# A nanobody against the helical surface of ribosomal protein uS2c

The target was the small ribosomal subunit protein uS2c (rps2) from Bigelowiella natans: MNFELKNFNTIRINKNQTILIKTTNLENSSKEDTYQFILKMLKAGVHFGHKIKKWNPKMSPFIYQKLQGIHIIDIIQSYTYLKKACKLVYSKSLTDNYNTFLFVGTKKQSPIPNSIFYHASRCNSFYINNKWLSGMLTNWENTTRSINTLKYLKVYQKTNMFSKLSMKTHSIIDKKKNRLEKYFGGIQNMTSLPSTVILVGQHNEITASKECRKLGINNITILDTDCNPEFVDLFIPANDDSSSSLNLILGELQVAINIGRQKFCENLKTWKNSSSILKQI

The starting binder was a nanobody (VHH): EVQLVESGGGLVQPGGSLRLSCAASGSIFSDYYMAWYRQAPGKGRELVAGIYSDDSTSYADSVKGRFTISRDNAKNTLYLQMNSLRPEDTAVYYCATEYYDWLTGYSDFDYWGQGTLVTVSS

The predicted pose of the binder on its target:
């Protein structure tokens, strides 16, 4: 899985973490930069929708044409909505303590779960890529208990007391820990509800979408031609079936989040140099 | 080029209220993150409140529940309603917008107002 680092430098924060930084002193993007990015979207297959008969008529404004039994998504609108989404996640990243991102995509036998894991991991964000359990957000108290149990079992398995237990007890604890890791591993460090959720595969994630709406949590969703735009706060009309399309879109969101977090860190340094921010009240 | 002009500052007693306004030139207002910052004498600039392009808001912990950020896109005006004012809220308040070019990754704080003074004292 590749992410192109056009117009960025990278810095290493530690041996396992690298972030992108903006290229200093670059001018605003030109019409040529826009044209080249649209070509990149076309090469990634962002514009290929589903079969015509599978469409949702409410996606009609975002369909450019029919081609060989498939709807073709309007790439200019895909670009416009991706731009808006990137600007939004950038600005939400400027306030690190108030904005937590959760990437959700669990559709089996598709590139979605792997792409979700890859991109969330690379912007220090959380993810659910196996199965959305009902109440993961709306019953946050129960979710927190499950997270705490997972953390406890991970530590317990490293103790000498654990090494002295029977093989049957080892197996029981291993099975419980592996089950919890499967469902909660991507959110085990999430201490509060996320401020923004990025969804891929609306049909598989309808429960997650409903929980976000009930809780007032922002929902950014990649919508293919068979999806309903009425359930979403902000969406990107795009191909959700191909690895190259998903990785382009999620990669741009990943980069925007990282740049906003880097900018937040720069602002904190400025504030510390001219204020008594060291007060820890 | 964008110009930001703050107004509405003044002297107020503890527990009082003020509403700050920030007029922006041009029509770029609705697509941008807008924020209020403040700077007390001898201290650094701190974020007070922000409003995103989707009208969601964020607040510093020190002002949650007391301050409300809002905007009127038709008038290109950002507002900060400040209630239950305390002496520690005394500062010059600035409005700002954050520019971000998502294709290049360039971000900039070039758009700041001149500030409006808020003094909270008995």

The site was largely helical. Binder Tyr33 in CDR1 and Tyr52 in CDR2 lay around target Ser91, while CDR3 placed Glu98, Tyr100 and Ser107 around target Tyr90. Further along that loop, Trp102 and Leu103 rested against target Phe37 and Tyr79, and framework Tyr37 met target Trp271. Numbering is sequential along each chain and follows no antibody scheme.

All structures and outcomes here were predicted by computation, and none was checked at the bench. Each variant was built on the current lead, initially the starting design, and compared with it.

## The CDR3 edge at target Asn28 and Ser29

The first variant, Tyr99Asp + Asp101Val, was predicted to be damaging. In the lead, binder Tyr99 had hydrogen-bonded to target Asn28, and binder Asp101 to target Ser29, including its backbone. A valine side chain cannot make such bonds, and aspartate lacks tyrosine's reach. The variant could not be placed reliably on the target, however, so neither substitution could be singled out.

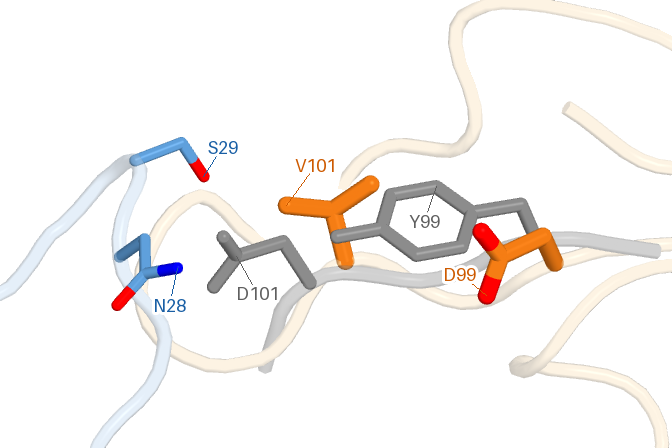
Asp101Val and Tyr99Asp with target Asn28 and Ser29, showing old side chains in gray, new ones in orange and target residues in blue. Dashes in these pictures mark polar contacts in a single prediction; only those that persist from model to model count as bonds in the text.

## CDR2 and CDR3 around target Tyr90 and Ser91

Ser53Glu + Glu98Asp was predicted to be tolerated, without gain, and was not kept. Binder Ser53 had only grazed target Leu88, whereas the longer glutamate hydrogen-bonded to target Ser91. Binder Asp98 preserved the bond to target Tyr90 and the packing against Leu94. As the pose shifted, binder Tyr99 lost its bond to target Asn28 and binder Tyr100 left target Ala256 and Ile259, so gains and losses may have cancelled.

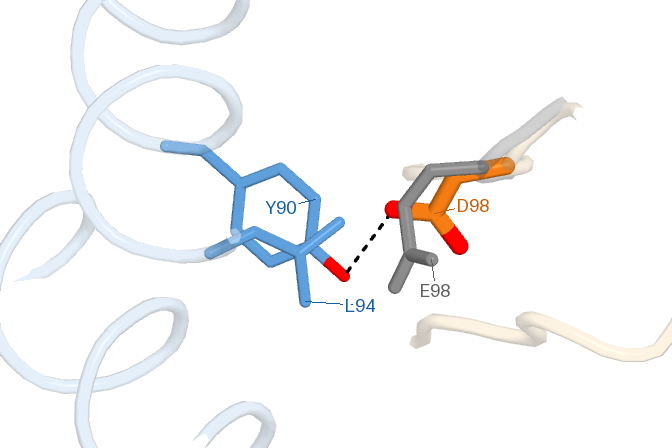
Glu98Asp with target Tyr90 and Leu94, the old binder superimposed on the new pose.

Glu98Asp + Asp108Tyr was predicted to be damaging, though with some doubt. Binder Asp98 still bonded to target Tyr90 and added a salt bridge to Lys263. Binder residue 108, previously without a steady partner, now made backbone hydrogen bonds with target Thr10 and Ile11 and lay against Thr23 and Leu26. In this altered pose, binder Tyr52 and Asp54 lost their packing on target Leu88, Ser91 and Lys92, which perhaps outweighed the new contacts.

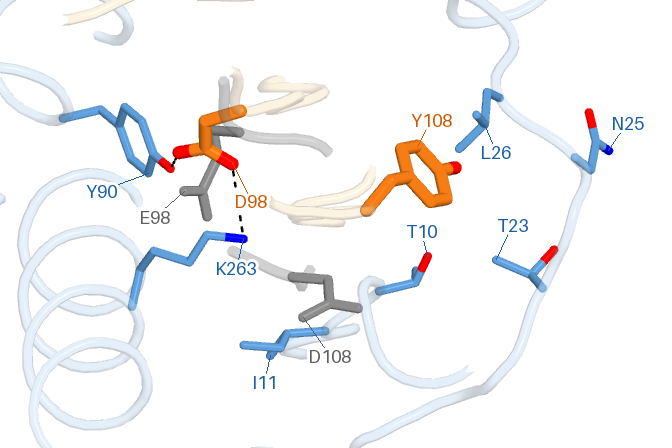
Asp108Tyr and Glu98Asp with target Thr10, Ile11, Thr23, Leu26, Tyr90 and Lys263, the old binder overlaid on the new pose.

Ser53Glu + Asp108Tyr was predicted to be severely damaging. Neither original side chain had much contact to lose, and the variant had no dependable pose, so the contacts offered no explanation. The starting design remained the current lead.

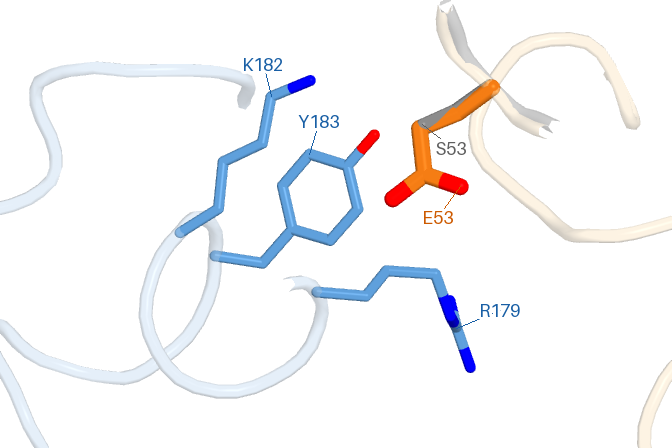
Ser53Glu with target Arg179, Lys182 and Tyr183, the old binder superimposed on the new pose.

Ser53Glu + Tyr106His was predicted to be advantageous and became the current lead. Binder Glu53 again bonded to target Ser91. Binder Tyr106 had brushed target Leu26 and Asn28, while the smaller histidine found no regular partner. The nanobody shifted, giving up hydrogen bonds to target Asn28 and Ser29 and engaging target Lys263 through its own Glu98 and the backbone of Ser107. Since the Ser91 bond had appeared before without benefit, the repositioning may have mattered, but neither substitution was tested alone.

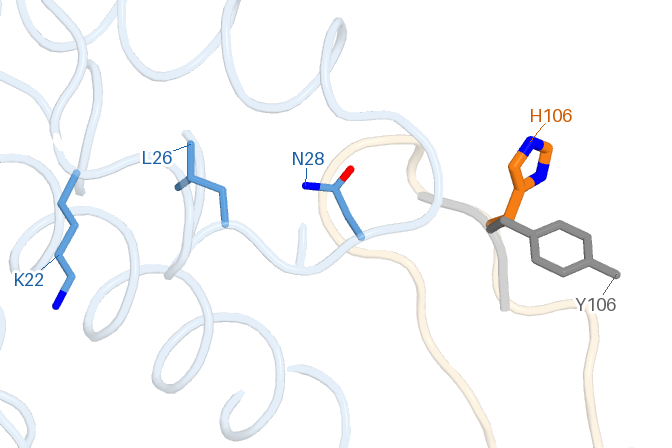
Tyr106His with target Lys22, Leu26 and Asn28.

## The CDR3 tip and the periphery

The pair Tyr100Trp + Leu103Asn was predicted to be damaging. Binder Trp100 retained the tyrosine's contacts with target Lys87, Tyr90, Ala256 and Ile259 and added Cys86. Binder Leu103 had sat against target Asp33, Thr34 and Phe37; the asparagine left them, hydrogen-bonding instead to target Tyr79 and, backbone to backbone, Phe3. Contacts with target Thr95 also disappeared as the pose moved. A polar amide plausibly suited the Phe37 surface less well than leucine, although the bulkier tryptophan could have contributed.

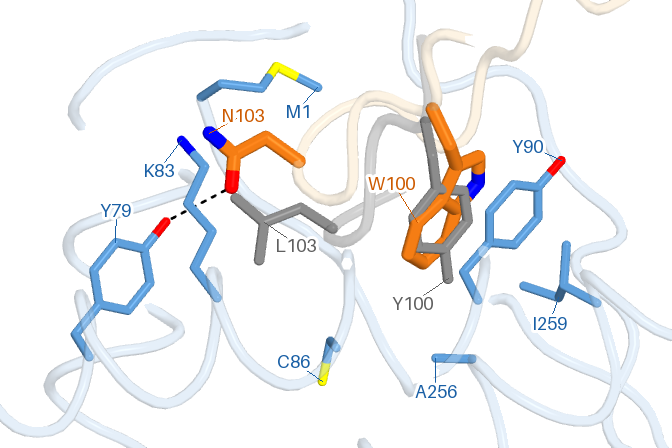
Tyr100Trp and Leu103Asn with target Met1, Tyr79, Lys83, Cys86, Tyr90, Ala256 and Ile259.

Tyr32Asn + Tyr111His was predicted to be slightly advantageous, and both substitutions were carried forward. Neither tyrosine had made a lasting contact. After a shift in pose, binder Asn32 just reached target Lys87 and binder His111 still had no partner, which did little to explain the small gain.

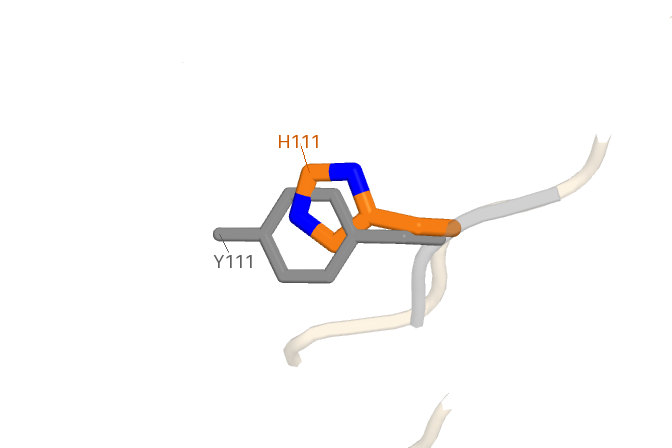
Tyr111His, with no target residue near enough to be drawn.

## The CDR3 flank facing target Tyr90 and Lys263

On this lead, Glu98Asp + Asp108Tyr was predicted to be tolerated, with no net change, and was not adopted. Binder Asp98 held its bond to target Tyr90 but no longer packed against Leu94. Binder residue 108 exchanged a glancing contact with target Lys263 for a hydrogen bond to Asn28, and binder Leu103 slipped off target Thr34. The same pair had probably harmed the starting design, suggesting that its effect depended on the surrounding sequence.

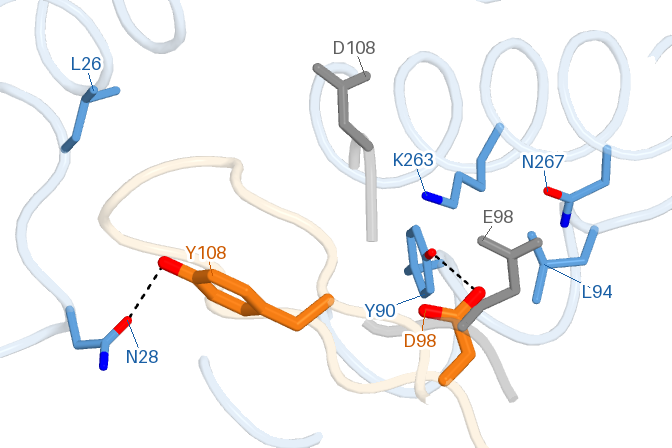
Glu98Asp and Asp108Tyr with target Leu26, Asn28, Tyr90, Leu94, Lys263 and Asn267.

The single substitution Ser107Arg was predicted to be damaging. The serine had nestled against target Tyr90 while its backbone bonded to target Lys263, and arginine kept neither interaction. Binder Asp108 gained a bond to target Tyr90, but binder Leu103 lost target Tyr79. A long, positive side chain was presumably hard to accommodate so near a lysine.

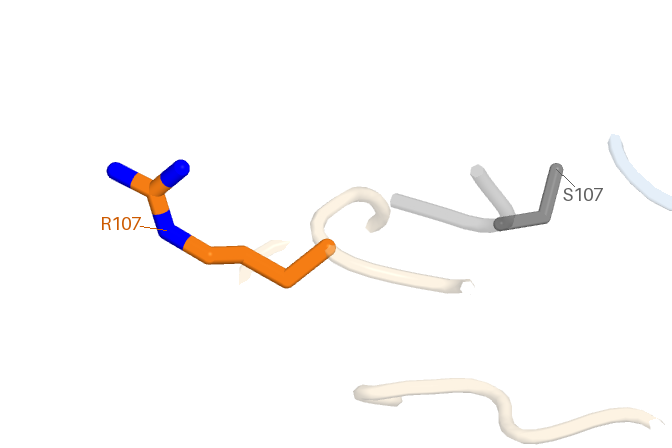
Ser107Arg, the old binder overlaid on the new pose, with no target residue close enough to show.

Gly50Ala + Asp108Tyr + Phe109Thr was predicted to be advantageous and took over as the current lead. Where binder Asp108 had merely skimmed target Lys263, the tyrosine now packed against target Tyr90, Ile259 and Lys263. An aromatic ring suits such a surface of ring, branched hydrocarbon and lysine methylenes. Binder Ser107 gave up its contacts there, and binder Asp54 gained a hydrogen bond to target Asn218.

Binder positions 50 and 109 had no steady contact before or after. They may have helped to position the loops, since Tyr108 had not settled here in earlier variants, but the gain could be assigned only to the three together.

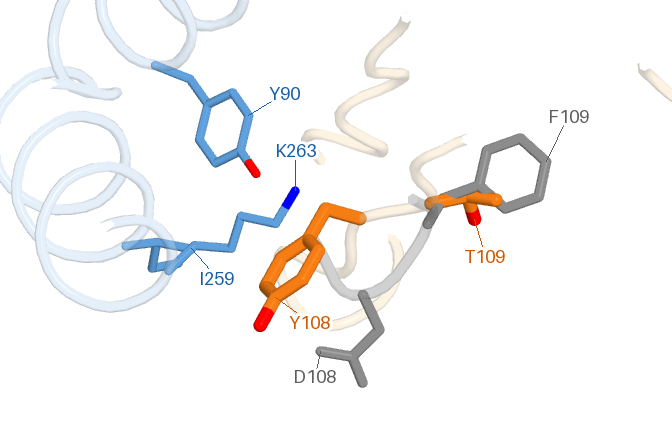
Asp108Tyr and Phe109Thr with target Tyr90, Ile259 and Lys263, the old binder superimposed on the new pose.

## The N-terminal side of CDR3

Tyr100Gly was predicted to be tolerated, leaving the lead unchanged. The ring had covered target Cys86, Lys87, Tyr90 and Ala256, and glycine replaced none of this. Binder Trp102 picked up target Lys87 while losing Leu82 and Lys83, and the framework gained contacts with target Ile277 and Gln280. Either these adjustments compensated, or the tyrosine contributed less than its packing suggested.

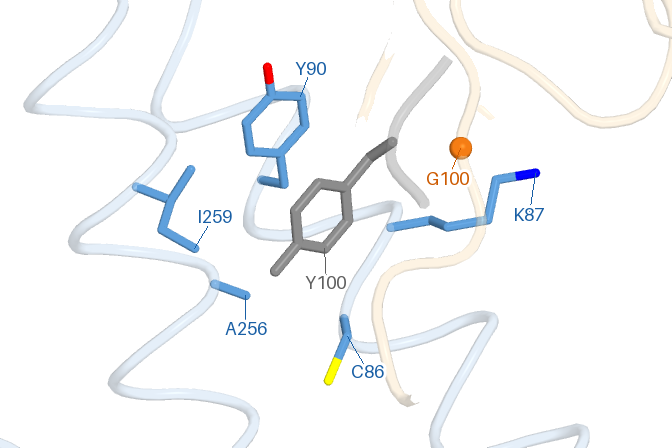
Tyr100Gly with target Cys86, Lys87, Tyr90, Ala256 and Ile259.

Thr97Arg + Asp101Glu was predicted to be severely damaging. Neither binder residue had a steady target contact in the lead, and no reliable pose emerged for the variant. The cause was therefore unlikely to be the loss of a direct interaction at either position.

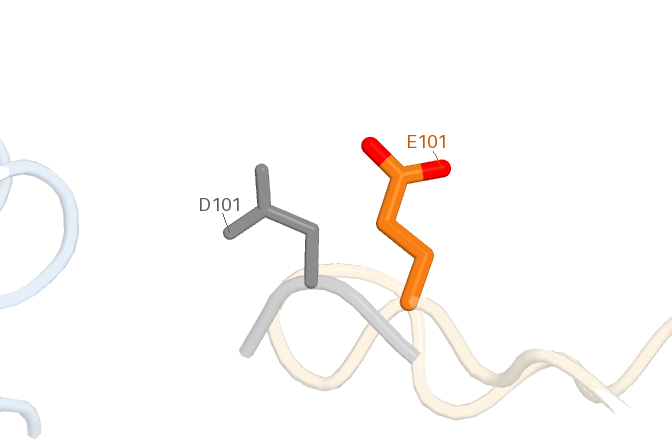
Asp101Glu, the old binder overlaid on the new pose, with no target residue within drawing range.

On its own, Thr97Arg was also predicted to be severely damaging, again without a trustworthy pose. The arginine was thus sufficient for the harm, and the effect of Asp101Glu remained unknown. Binder Thr97 sat at the base of CDR3, where a large charged residue might have disturbed the way the loop was presented.

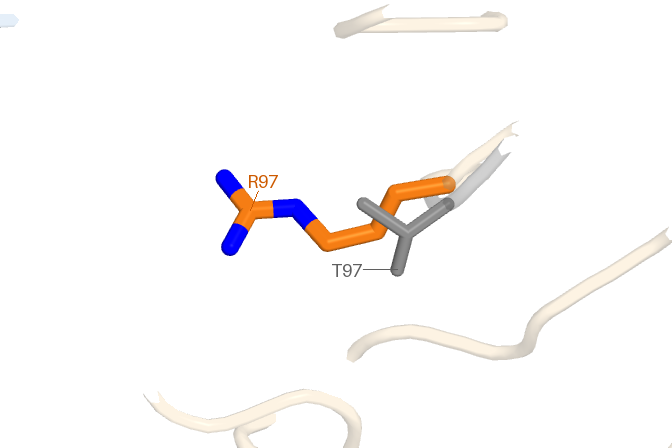
Thr97Arg, the old binder superimposed on the new pose, with no target residue near enough to appear.

Ser27Phe + Glu98Asp was predicted to be tolerated but brought no improvement, and was set aside. Binder position 27 made no steady contact with either side chain. The shorter acid at 98 retained target Tyr90 and Leu94 but lost the packing and salt bridge with Lys263. Binder Tyr108 gained a bond to target Tyr90, while binder Asp54 lost its bond to target Asn218. The salt bridge appeared dispensable in this setting.

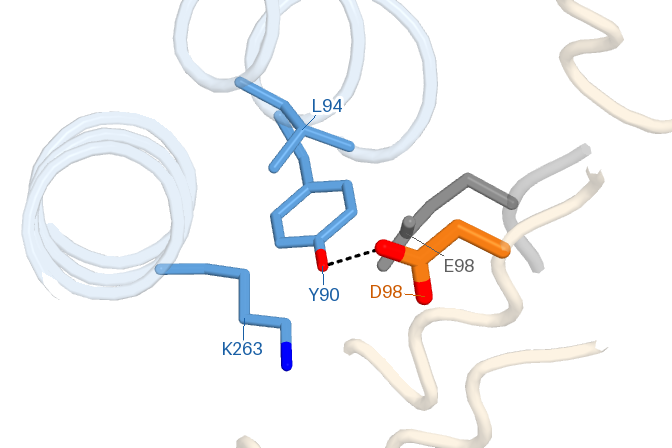
Glu98Asp with target Tyr90, Leu94 and Lys263.

## The interface as a whole

The best design carried Tyr32Asn + Gly50Ala + Ser53Glu + Tyr106His + Asp108Tyr + Phe109Thr + Tyr111His. Together these were predicted to be strongly advantageous over the start, with moderate confidence in the modelled interface.

Its sequence was: EVQLVESGGGLVQPGGSLRLSCAASGSIFSDNYMAWYRQAPGKGRELVAAIYEDDSTSYADSVKGRFTISRDNAKNTLYLQMNSLRPEDTAVYYCATEYYDWLTGHSYTDHWGQGTLVTVSS

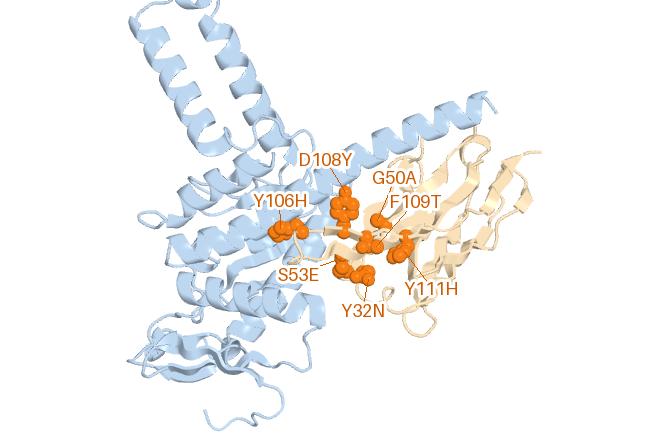
The whole final complex, with the target pale blue, the binder pale orange and the side chains that differ from the start as orange spheres.

The predictions favored a binder that laid aromatic and aliphatic side chains across the target's helices. Binder Trp102 and Leu103 covered the patch around target Phe37 and Tyr79, and binder Tyr108 and His106 met at target Ile259. Binder Tyr33 and Tyr52 lined the target surface from Leu88 to Leu94, while framework Tyr37, Arg45 and Trp112 gathered on target Trp271. Of these binder positions, only 103, 106 and 108 were varied, so the case for the others rested on contacts alone.

Polar groups complemented the packing. An acid at binder position 98 bonded to target Tyr90 at either length, binder Glu53 and Asn32 bonded to target Ser91 and Lys87 respectively, and binder Asp110 paired with target Lys263. The ring at binder position 100 was not required.

The predictions disfavored arginine at binder positions 97 and 107, where small hydroxyl-bearing residues did better, and also the pairs Tyr99Asp + Asp101Val and Tyr100Trp + Leu103Asn. Their preference for Glu53 and Tyr108 depended on context, since both belonged to the best design yet together were severely damaging in the starting one. Tyrosine at 108 was favored only in a sequence that seated it against target Tyr90, Ile259 and Lys263.